Student: A phenylalanine sits in a loop at this site on a bacteriocin from Desulfitobacteriaceae, and I want to see how a nanobody fits around it.

The target sequence is: MKIRVSKKKTALLTLAMCSLLAFPAASYAETILVHASKSGAGYFISNWMEYKQASYSGSTEKLEYGFNTFLIHEDIAYAYSDGSRHAAKIVNGSGEHYGPWKWANEWSDLEVRHSGNTVNYYSVDWY

The starting nanobody is: QVQLVESGGGLVQPGGSLRLSCAASGRLDFEKQRIYLAWFRQAPGQGLEAVANISSSGSNIYYADSVKGRFTISRDNSKNTLYLQMNSLRAEDTAVYYCAAEVINPDFDNYWGQGTLVTVSS

A model of the two together, with the target as the first chain:
Amino acid sequence: MKIRVSKKKTALLTLAMCSLLAFPAASYAETILVHASKSGAGYFISNWMEYKQASYSGSTEKLEYGFNTFLIHEDIAYAYSDGSRHAAKIVNGSGEHYGPWKWANEWSDLEVRHSGNTVNYYSVDWY
Amino acid sequence: QVQLVESGGGLVQPGGSLRLSCAASGRLDFEKQRIYLAWFRQAPGQGLEAVANISSSGSNIYYADSVKGRFTISRDNSKNTLYLQMNSLRAEDTAVYYCAAEVINPDFDNYWGQGTLVTVSS
């Protein structure tokens, strides 16, 4: 899959109305480096791992993603970049989840309790 | 070639504490591989019961309801060792405790220890 780049000119991830009233608007962007998804309950029965790779601005971006049933059901994303800052991200039925922010040549590992029938897996960069 | 060895079991009075260890040897490397770790137990005449689980990154931890608040799972990847701290022990915690590992790339291979006996008796 090709990298999808989310461009935002002057946007903050806008949160609760009370938080917005306390702060001036700020420019904030999350860039998608790699994206994969699985939709359908059949993908969340037995364990599996898949791999996706993309190029972004000269860097190699790697995403290992999957599902584990060892004791509980978990969604997995492991993100690597040889040239950019990055973090793993999962969006499942319980919302958005982020792994640790990493420098180039390090893996960001994220494992979260599974929820829902659609899971999106990302490697992202933060400004 | 892979070996998981439990230790730290023994006889303890109700209300006491024990710390179990599980040392991995052979080709398992908790620092370089993605490995899920768990404790299971089997009481005399009973089936196998899941006790606790810790994900490969350590970011996600599960406890059975029967042990929540009393037991703590942890891992030390530099020592290739899994731990179970068992506090406020009860007679019903008497069981053989087993260490288990799952290496998730590429085949989700599972490995089991031989077990260590914990006896909680007054």
């Amino acid at each position: 899959m090709k990298i999808r780049v989310s461009k935002k000119k002057t946007a903050l991830l806008t949160l609760a109305m009370c938080s917005l009233l306390a702060f001036p608007a700020a420019s904030y962007a999350e860039t998608i480096l790699v994206h994969a998804s699985k939709s359908g309950a059949g993908y969340f029965i037995s364990n599996w791992m898949e791999y996706k790779q993309a190029s972004y601005s000269g860097s190699t971006e790697k995403l290992e993603y999957g599902f584990n049933t060892f004791l509980i059901h978990e969604d997995i994303a492991y993100a690597y970049s040889d040239g950019s800052r990055h973090a793993a991200k999962i969006v499942n039925g319980s919302g958005e989840h982020y792994g640790p922010w990493k420098w180039a040549n390090e893996w960001s590992d994220l494992e979260v309790r599974h929820s829902g029938n659609t899971v999106n897996y990302y490697s992202v960069d933060w400004y | 070639q892979v070996q998981l060895v439990e230790s730290g079991g023994g006889l303890v009075q109700p209300g006491g504490s024990l710390r179990l260890s599980c040392a991995a040897s052979g080709r398992l490397d908790f620092e370089k591989q993605r490995i899920y770790l768990a404790w299971f137990r089997q009481a005399p005449g009973q089936g196998l019961e899941a006790v606790a689980n810790i994900s490969s990154s350590g970011s996600n931890i599960y406890y059975a309801d029967s042990v929540k608040g009393r037991f703590t799972i942890s891992r030390d990847n530099s020592k290739n060792t899994l731990y179970l701290q068992m506090n406020s022990l009860r007679a019903e915690d008497t069981a053989v405790y087993y260490c288990a590992a799952e290496v998730i790339n590429p085949d989700f291979d599972n490995y089991w220890g031989q077990g260590t006996l914990v006896t909680v008796s007054s």

Tutor: That residue is the target's Phe70, counting sequentially along each chain with no antibody numbering scheme. All the structures and binding effects here come from computation, not measurement.

Student: Before I order Asn53Thr, does it hurt binding?

Tutor: Yes, predicted binding suffers. This CDR2 position rests against the target's Leu71 with either side chain, so the contacts don't explain the loss. The starting design remains the parent sequence, which changes only when a candidate beats it.

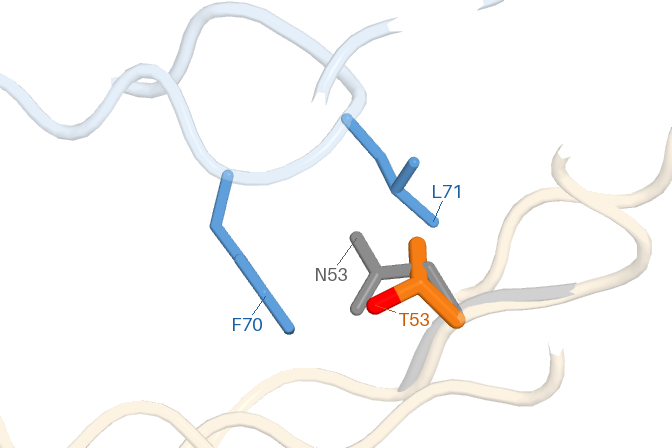
Asn53Thr is shown with the old binder laid onto the new pose, the old side chain gray, the new one orange, and target Phe70 and Leu71 blue. Throughout, dashed lines are the polar contacts of just the one model drawn; a bond that most other predictions lack is treated as absent in the text.

Student: Is Glu102Trp likely to make the binder stickier?

Tutor: No, it is predicted to be far less sticky. In CDR3, Glu102 lies against the target's Phe70 and hydrogen-bonds to its Asn68. Tryptophan keeps only the Phe70 contact. Binder Phe108 also loses Asn68, and binder Asn105 its bond to target Glu64, suggesting that the bulky ring disturbs the loop.

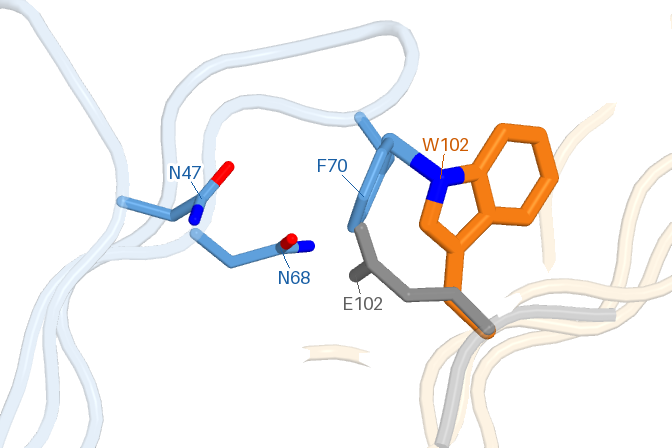
Glu102Trp is shown with target Asn47, Asn68 and Phe70.

Student: Does Ser57Thr reduce affinity?

Tutor: No, computed affinity increases, and this becomes the parent sequence. Threonine keeps serine's backbone and side-chain hydrogen bonds to target Glu111, and adds packing against that residue and target Asp109. Its extra methyl group may help settle CDR2, where Ser56 and Asn60 gain bonds to Glu111 and Asn53 gains one to the target's Phe70 backbone. Binder Asn105 does lose its bond to target Glu64.

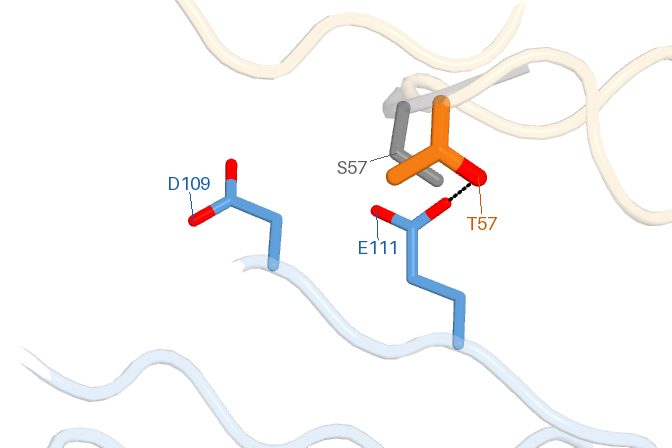
Ser57Thr is shown with target Asp109 and Glu111.

Student: Would ordering Phe108Thr cost me any binding?

Tutor: Yes, a great deal in the prediction. This CDR3 ring lies across the target's Asn47, Trp48, Met49 and Asn68, whereas threonine only grazes Asn47. It is probably too small to cover that patch.

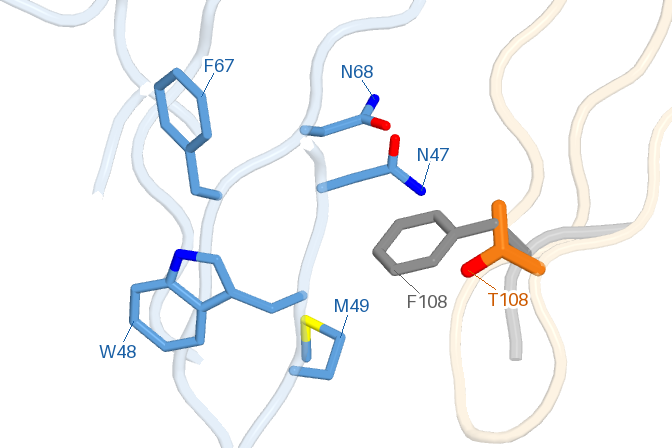
Phe108Thr is shown with target Asn47, Trp48, Met49, Phe67 and Asn68.

Student: Should I expect a stickier binder from Asn110Val?

Tutor: Yes, it is modelled as stickier, so valine joins the parent sequence. Either side chain at this CDR3 position only brushes target Phe70. The benefit may be indirect, since binder Arg34 gains packing against target Asp109, and binder Ile104 against target Tyr78.

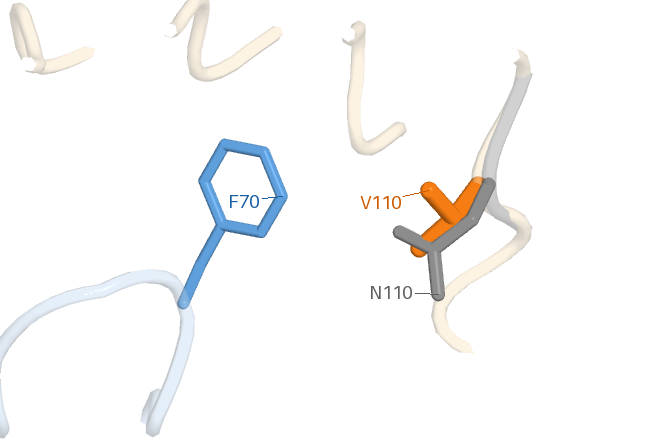
Asn110Val is shown with target Phe70.

Student: Does Glu102Tyr lower affinity?

Tutor: Yes, predicted affinity falls sharply. Tyrosine still meets target Phe70, but its hydrogen bond goes to target Asn47 instead of Asn68, and binder Phe108 again loses Asn68. Gains elsewhere, including a backbone bond from binder Ile61 to target Arg113, don't compensate. A large ring seems to fit poorly here.

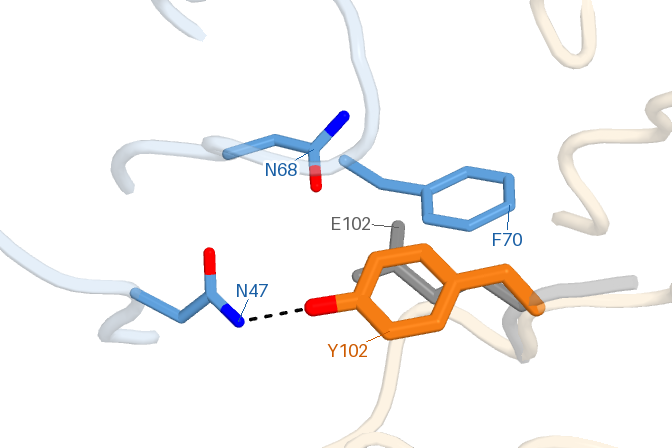
Glu102Tyr is shown with target Asn47, Asn68 and Phe70.

Student: Before Ser59Met goes on the order sheet, does it hurt binding?

Tutor: No, it is essentially neutral in the prediction and isn't carried forward. In this parent sequence, the CDR2 serine hardly reaches target Glu111, and methionine finds no lasting contact, so there seems little to lose or gain.

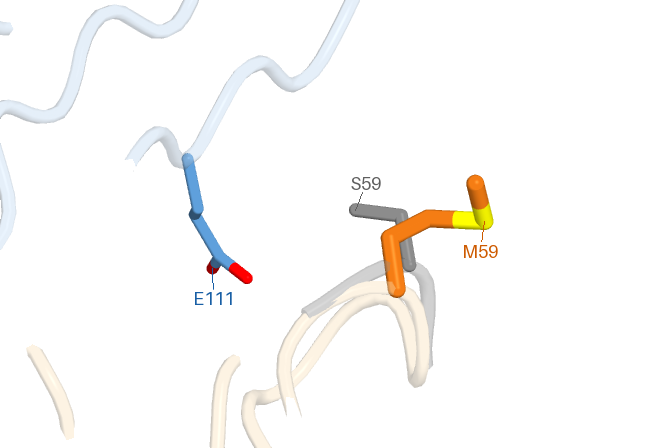
Ser59Met is shown with target Glu111.

Student: Is the Glu102Asn candidate likely to be stickier?

Tutor: No, it is expected to be less sticky, although asparagine keeps both the bond to target Asn68 and the contact with Phe70. Elsewhere, binder Ile61, Asn105 and Val110 gain contacts, while Arg34 and Ile104 lose their packing against target Asp109 and Tyr78. Glutamate's length or charge may matter, but these mixed changes don't settle it.

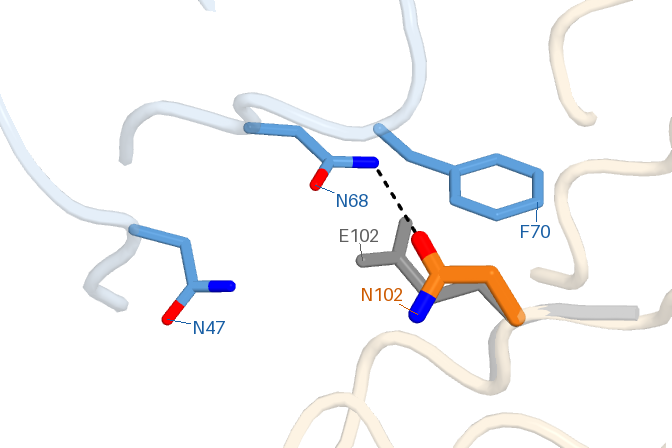
Glu102Asn is shown with target Asn47, Asn68 and Phe70.

Student: Does Leu37Gly weaken affinity?

Tutor: No, computed affinity holds steady, and the parent sequence keeps leucine. This CDR1 position only skims target Phe70 either way. Binder Val110 gains packing against that ring, with no clear benefit.

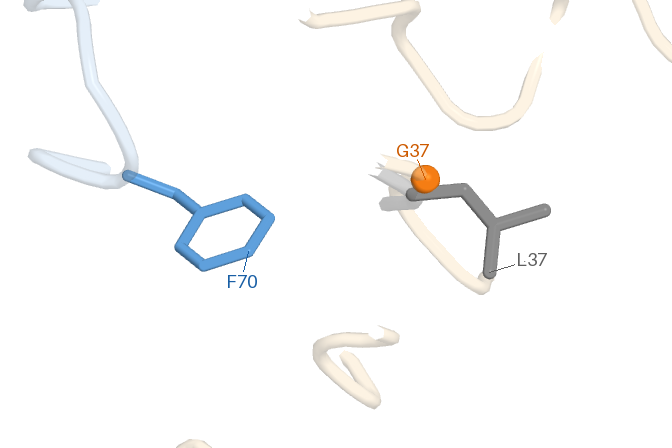
Leu37Gly is shown with target Phe70.

Student: If I order Thr57Phe, does binding suffer?

Tutor: Yes, it is predicted to. Phenylalanine still touches target Asp109, but gives up threonine's packing and hydrogen bonds with target Glu111, and binder Ser55 loses its bond there too. That carboxylate apparently suits a small hydroxyl-bearing neighbour better than a nonpolar ring.

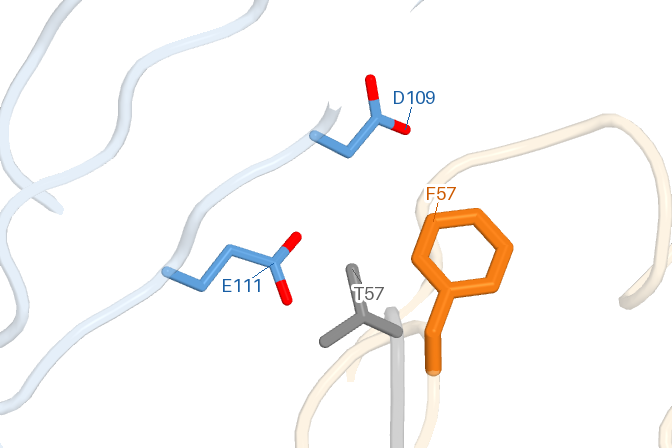
Thr57Phe is shown with target Asp109 and Glu111.

Student: Might Glu102Lys make the binder stickier?

Tutor: No, it is modelled as less sticky. Lysine keeps glutamate's contacts with target Asn68 and Phe70 and adds a bond to Asn47, but binder Phe108 loses its hold on Asn68. That shift or the reversed charge may be responsible. A bond to Asn68 alone doesn't appear sufficient.

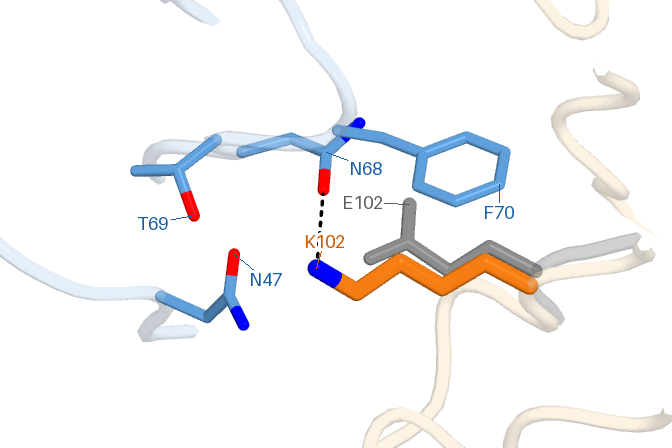
Glu102Lys is shown with target Asn47, Asn68, Thr69 and Phe70.

Student: Does affinity drop with Ala38Phe?

Tutor: Yes, predicted affinity decreases. Both side chains at this CDR1 position meet the target's Phe70 and Leu71, but the larger one probably crowds its neighbours. Binder Phe40 and Val110 gain contact with Phe70, while binder Tyr36 loses it and Asn53 loses its bond to that residue's backbone. Binder Arg34 also stops packing against target Asp109.

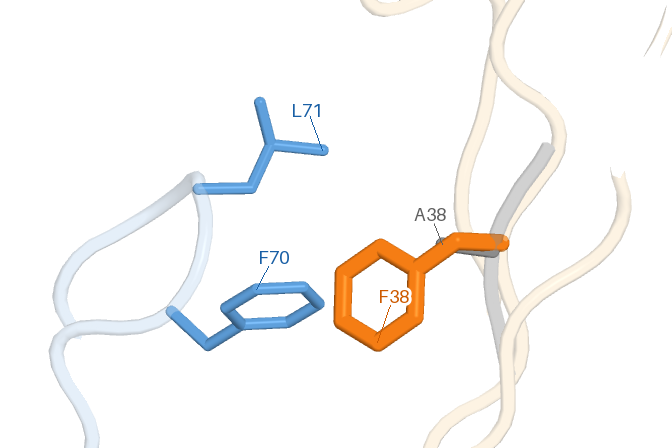
Ala38Phe is shown with target Phe70 and Leu71.

Student: Before I add Tyr36Ala to the order, does it hurt binding?

Tutor: No, it is predicted to help, and this candidate becomes the parent sequence. The CDR1 tyrosine touches target Phe70, Glu74 and Glu111 and hydrogen-bonds to Glu74, whereas alanine keeps only Phe70. Removing the ring may let CDR2 sit better: Asn53 reaches target Ile72, Ser59 bonds to the target's Glu111 backbone, and the Ile61 backbone bonds to target Arg113. A few other contacts disappear, including Asn53's bond to the Phe70 backbone.

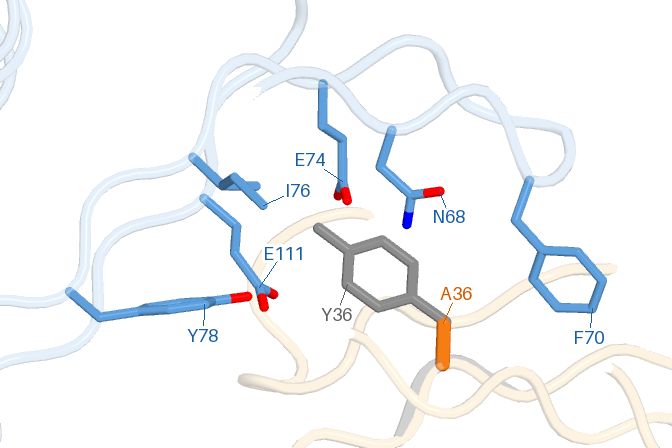
Tyr36Ala is shown with target Asn68, Phe70, Glu74, Ile76, Tyr78 and Glu111.

Student: Is Ser55Arg likely to give a stickier binder?

Tutor: No, the prediction is less sticky. This CDR2 serine scarcely meets target Glu74 and Glu111, while arginine makes a salt bridge with Glu74 and bonds to the target backbone at Phe70 and Ile72. However, binder Asn53 loses Ile72 and binder Thr57 loses a bond to Glu111, so accommodating arginine may cost more than it brings.

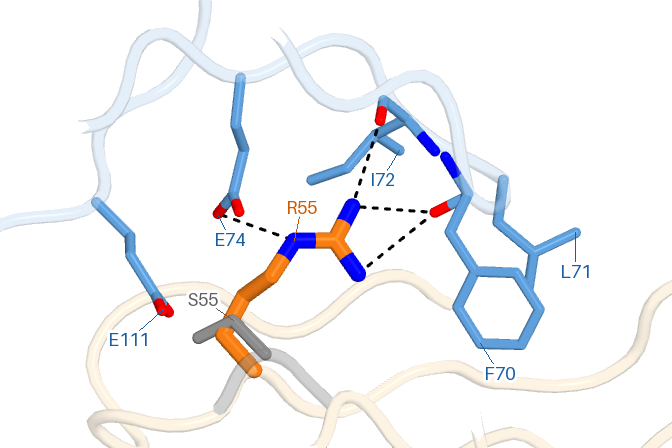
Ser55Arg is shown with target Phe70, Leu71, Ile72, Glu74 and Glu111.

Student: Does Ser56Ile reduce affinity?

Tutor: Yes, computed affinity goes down. At this CDR2 position, isoleucine adds packing against target Tyr78, Asp109 and Glu111 and keeps the backbone bond to Glu111. It cannot make serine's side-chain bond to that glutamate, and binder Ser59 loses its bond there too. Hydrogen bonding seems more valuable here than added nonpolar surface.

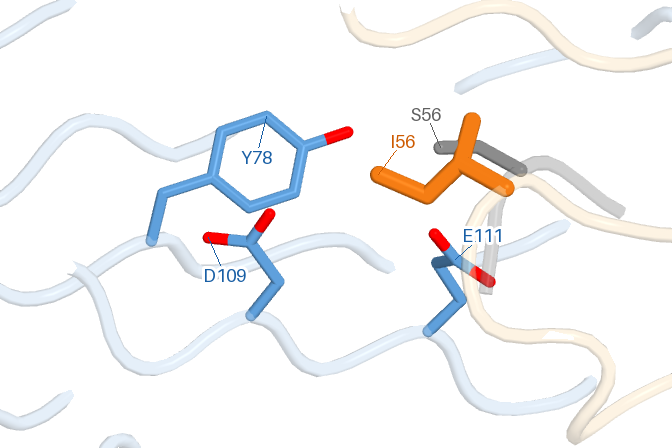
Ser56Ile is shown with target Tyr78, Asp109 and Glu111.

Student: Would putting Arg34Asn on the order sheet harm binding?

Tutor: No, it is predicted to be about neutral, and the parent sequence keeps arginine. This CDR1 replacement trades salt bridges with target Glu64 and Asp109 for a hydrogen bond to Asp109, while still leaning on target Tyr78. Binder Val110 loses target Phe70, but binder Ile104 gains target Met49 and Ile76, which may offset the losses.

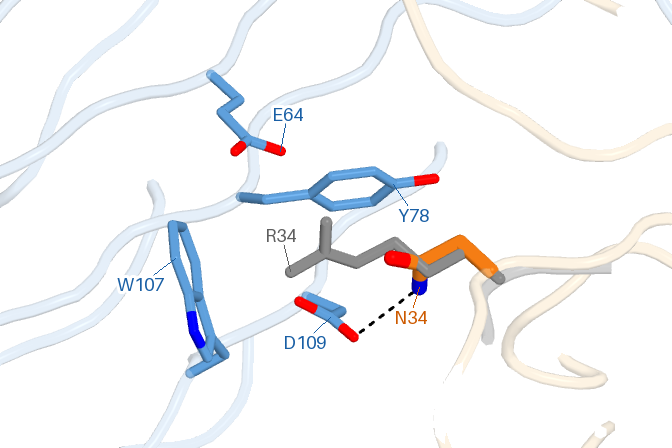
Arg34Asn is shown with target Glu64, Tyr78, Trp107 and Asp109.

Student: Is Phe108Ala likely to make the binder stickier?

Tutor: No, it is expected to be less sticky. Alanine keeps contact with target Asn47 but loses Trp48, Met49 and Asn68. A new bond from binder Glu102 to Asn47 doesn't make up for that. As with threonine, the ring's broad surface is probably what is missing.

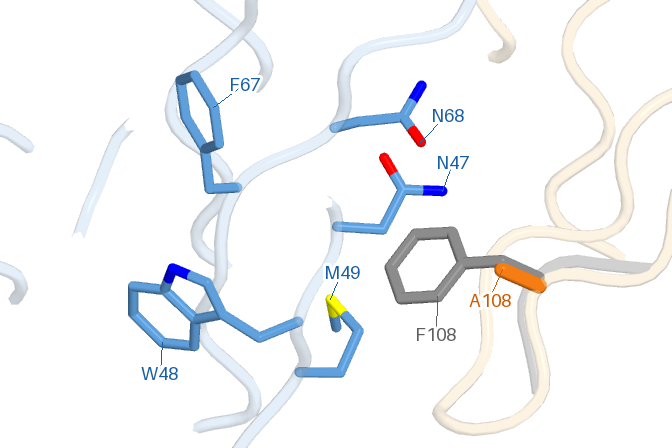
Phe108Ala is shown with target Asn47, Trp48, Met49, Phe67 and Asn68.

Student: Which candidate ranks highest overall?

Tutor: The one carrying Ser57Thr + Asn110Val + Tyr36Ala. It is predicted to bind far better than the start, and its interface is modelled with confidence.

Its sequence is: QVQLVESGGGLVQPGGSLRLSCAASGRLDFEKQRIALAWFRQAPGQGLEAVANISSTGSNIYYADSVKGRFTISRDNSKNTLYLQMNSLRAEDTAVYYCAAEVINPDFDVYWGQGTLVTVSS

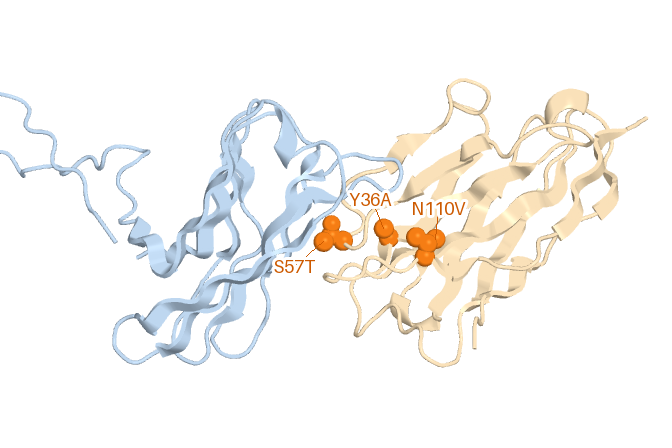
The whole final complex is shown with the target pale blue, the binder pale orange, and the side chains changed by Ser57Thr + Asn110Val + Tyr36Ala as orange spheres.

Student: So what does this target want from a binder?

Tutor: The predictions favor small hydrogen-bonding side chains facing the target's Glu111, especially binder Ser56 and Thr57. Around the target's Phe70, Leu71 and Ile72, they favor alanines at binder positions 36 and 38 and asparagine at 53, with binder Phe40, Ala50 and Tyr62 completing the packing. In CDR3, they favor Glu102 beside target Asn68, the Phe108 ring over target Trp48 and Met49, and valine over asparagine at 110.

Binder positions 34, 37 and 59 tolerate the replacements tried. The predictions argue against bulky side chains at 38, 55, 56 and 57, small ones at 108, and every replacement tried at 102, above all the aromatic rings.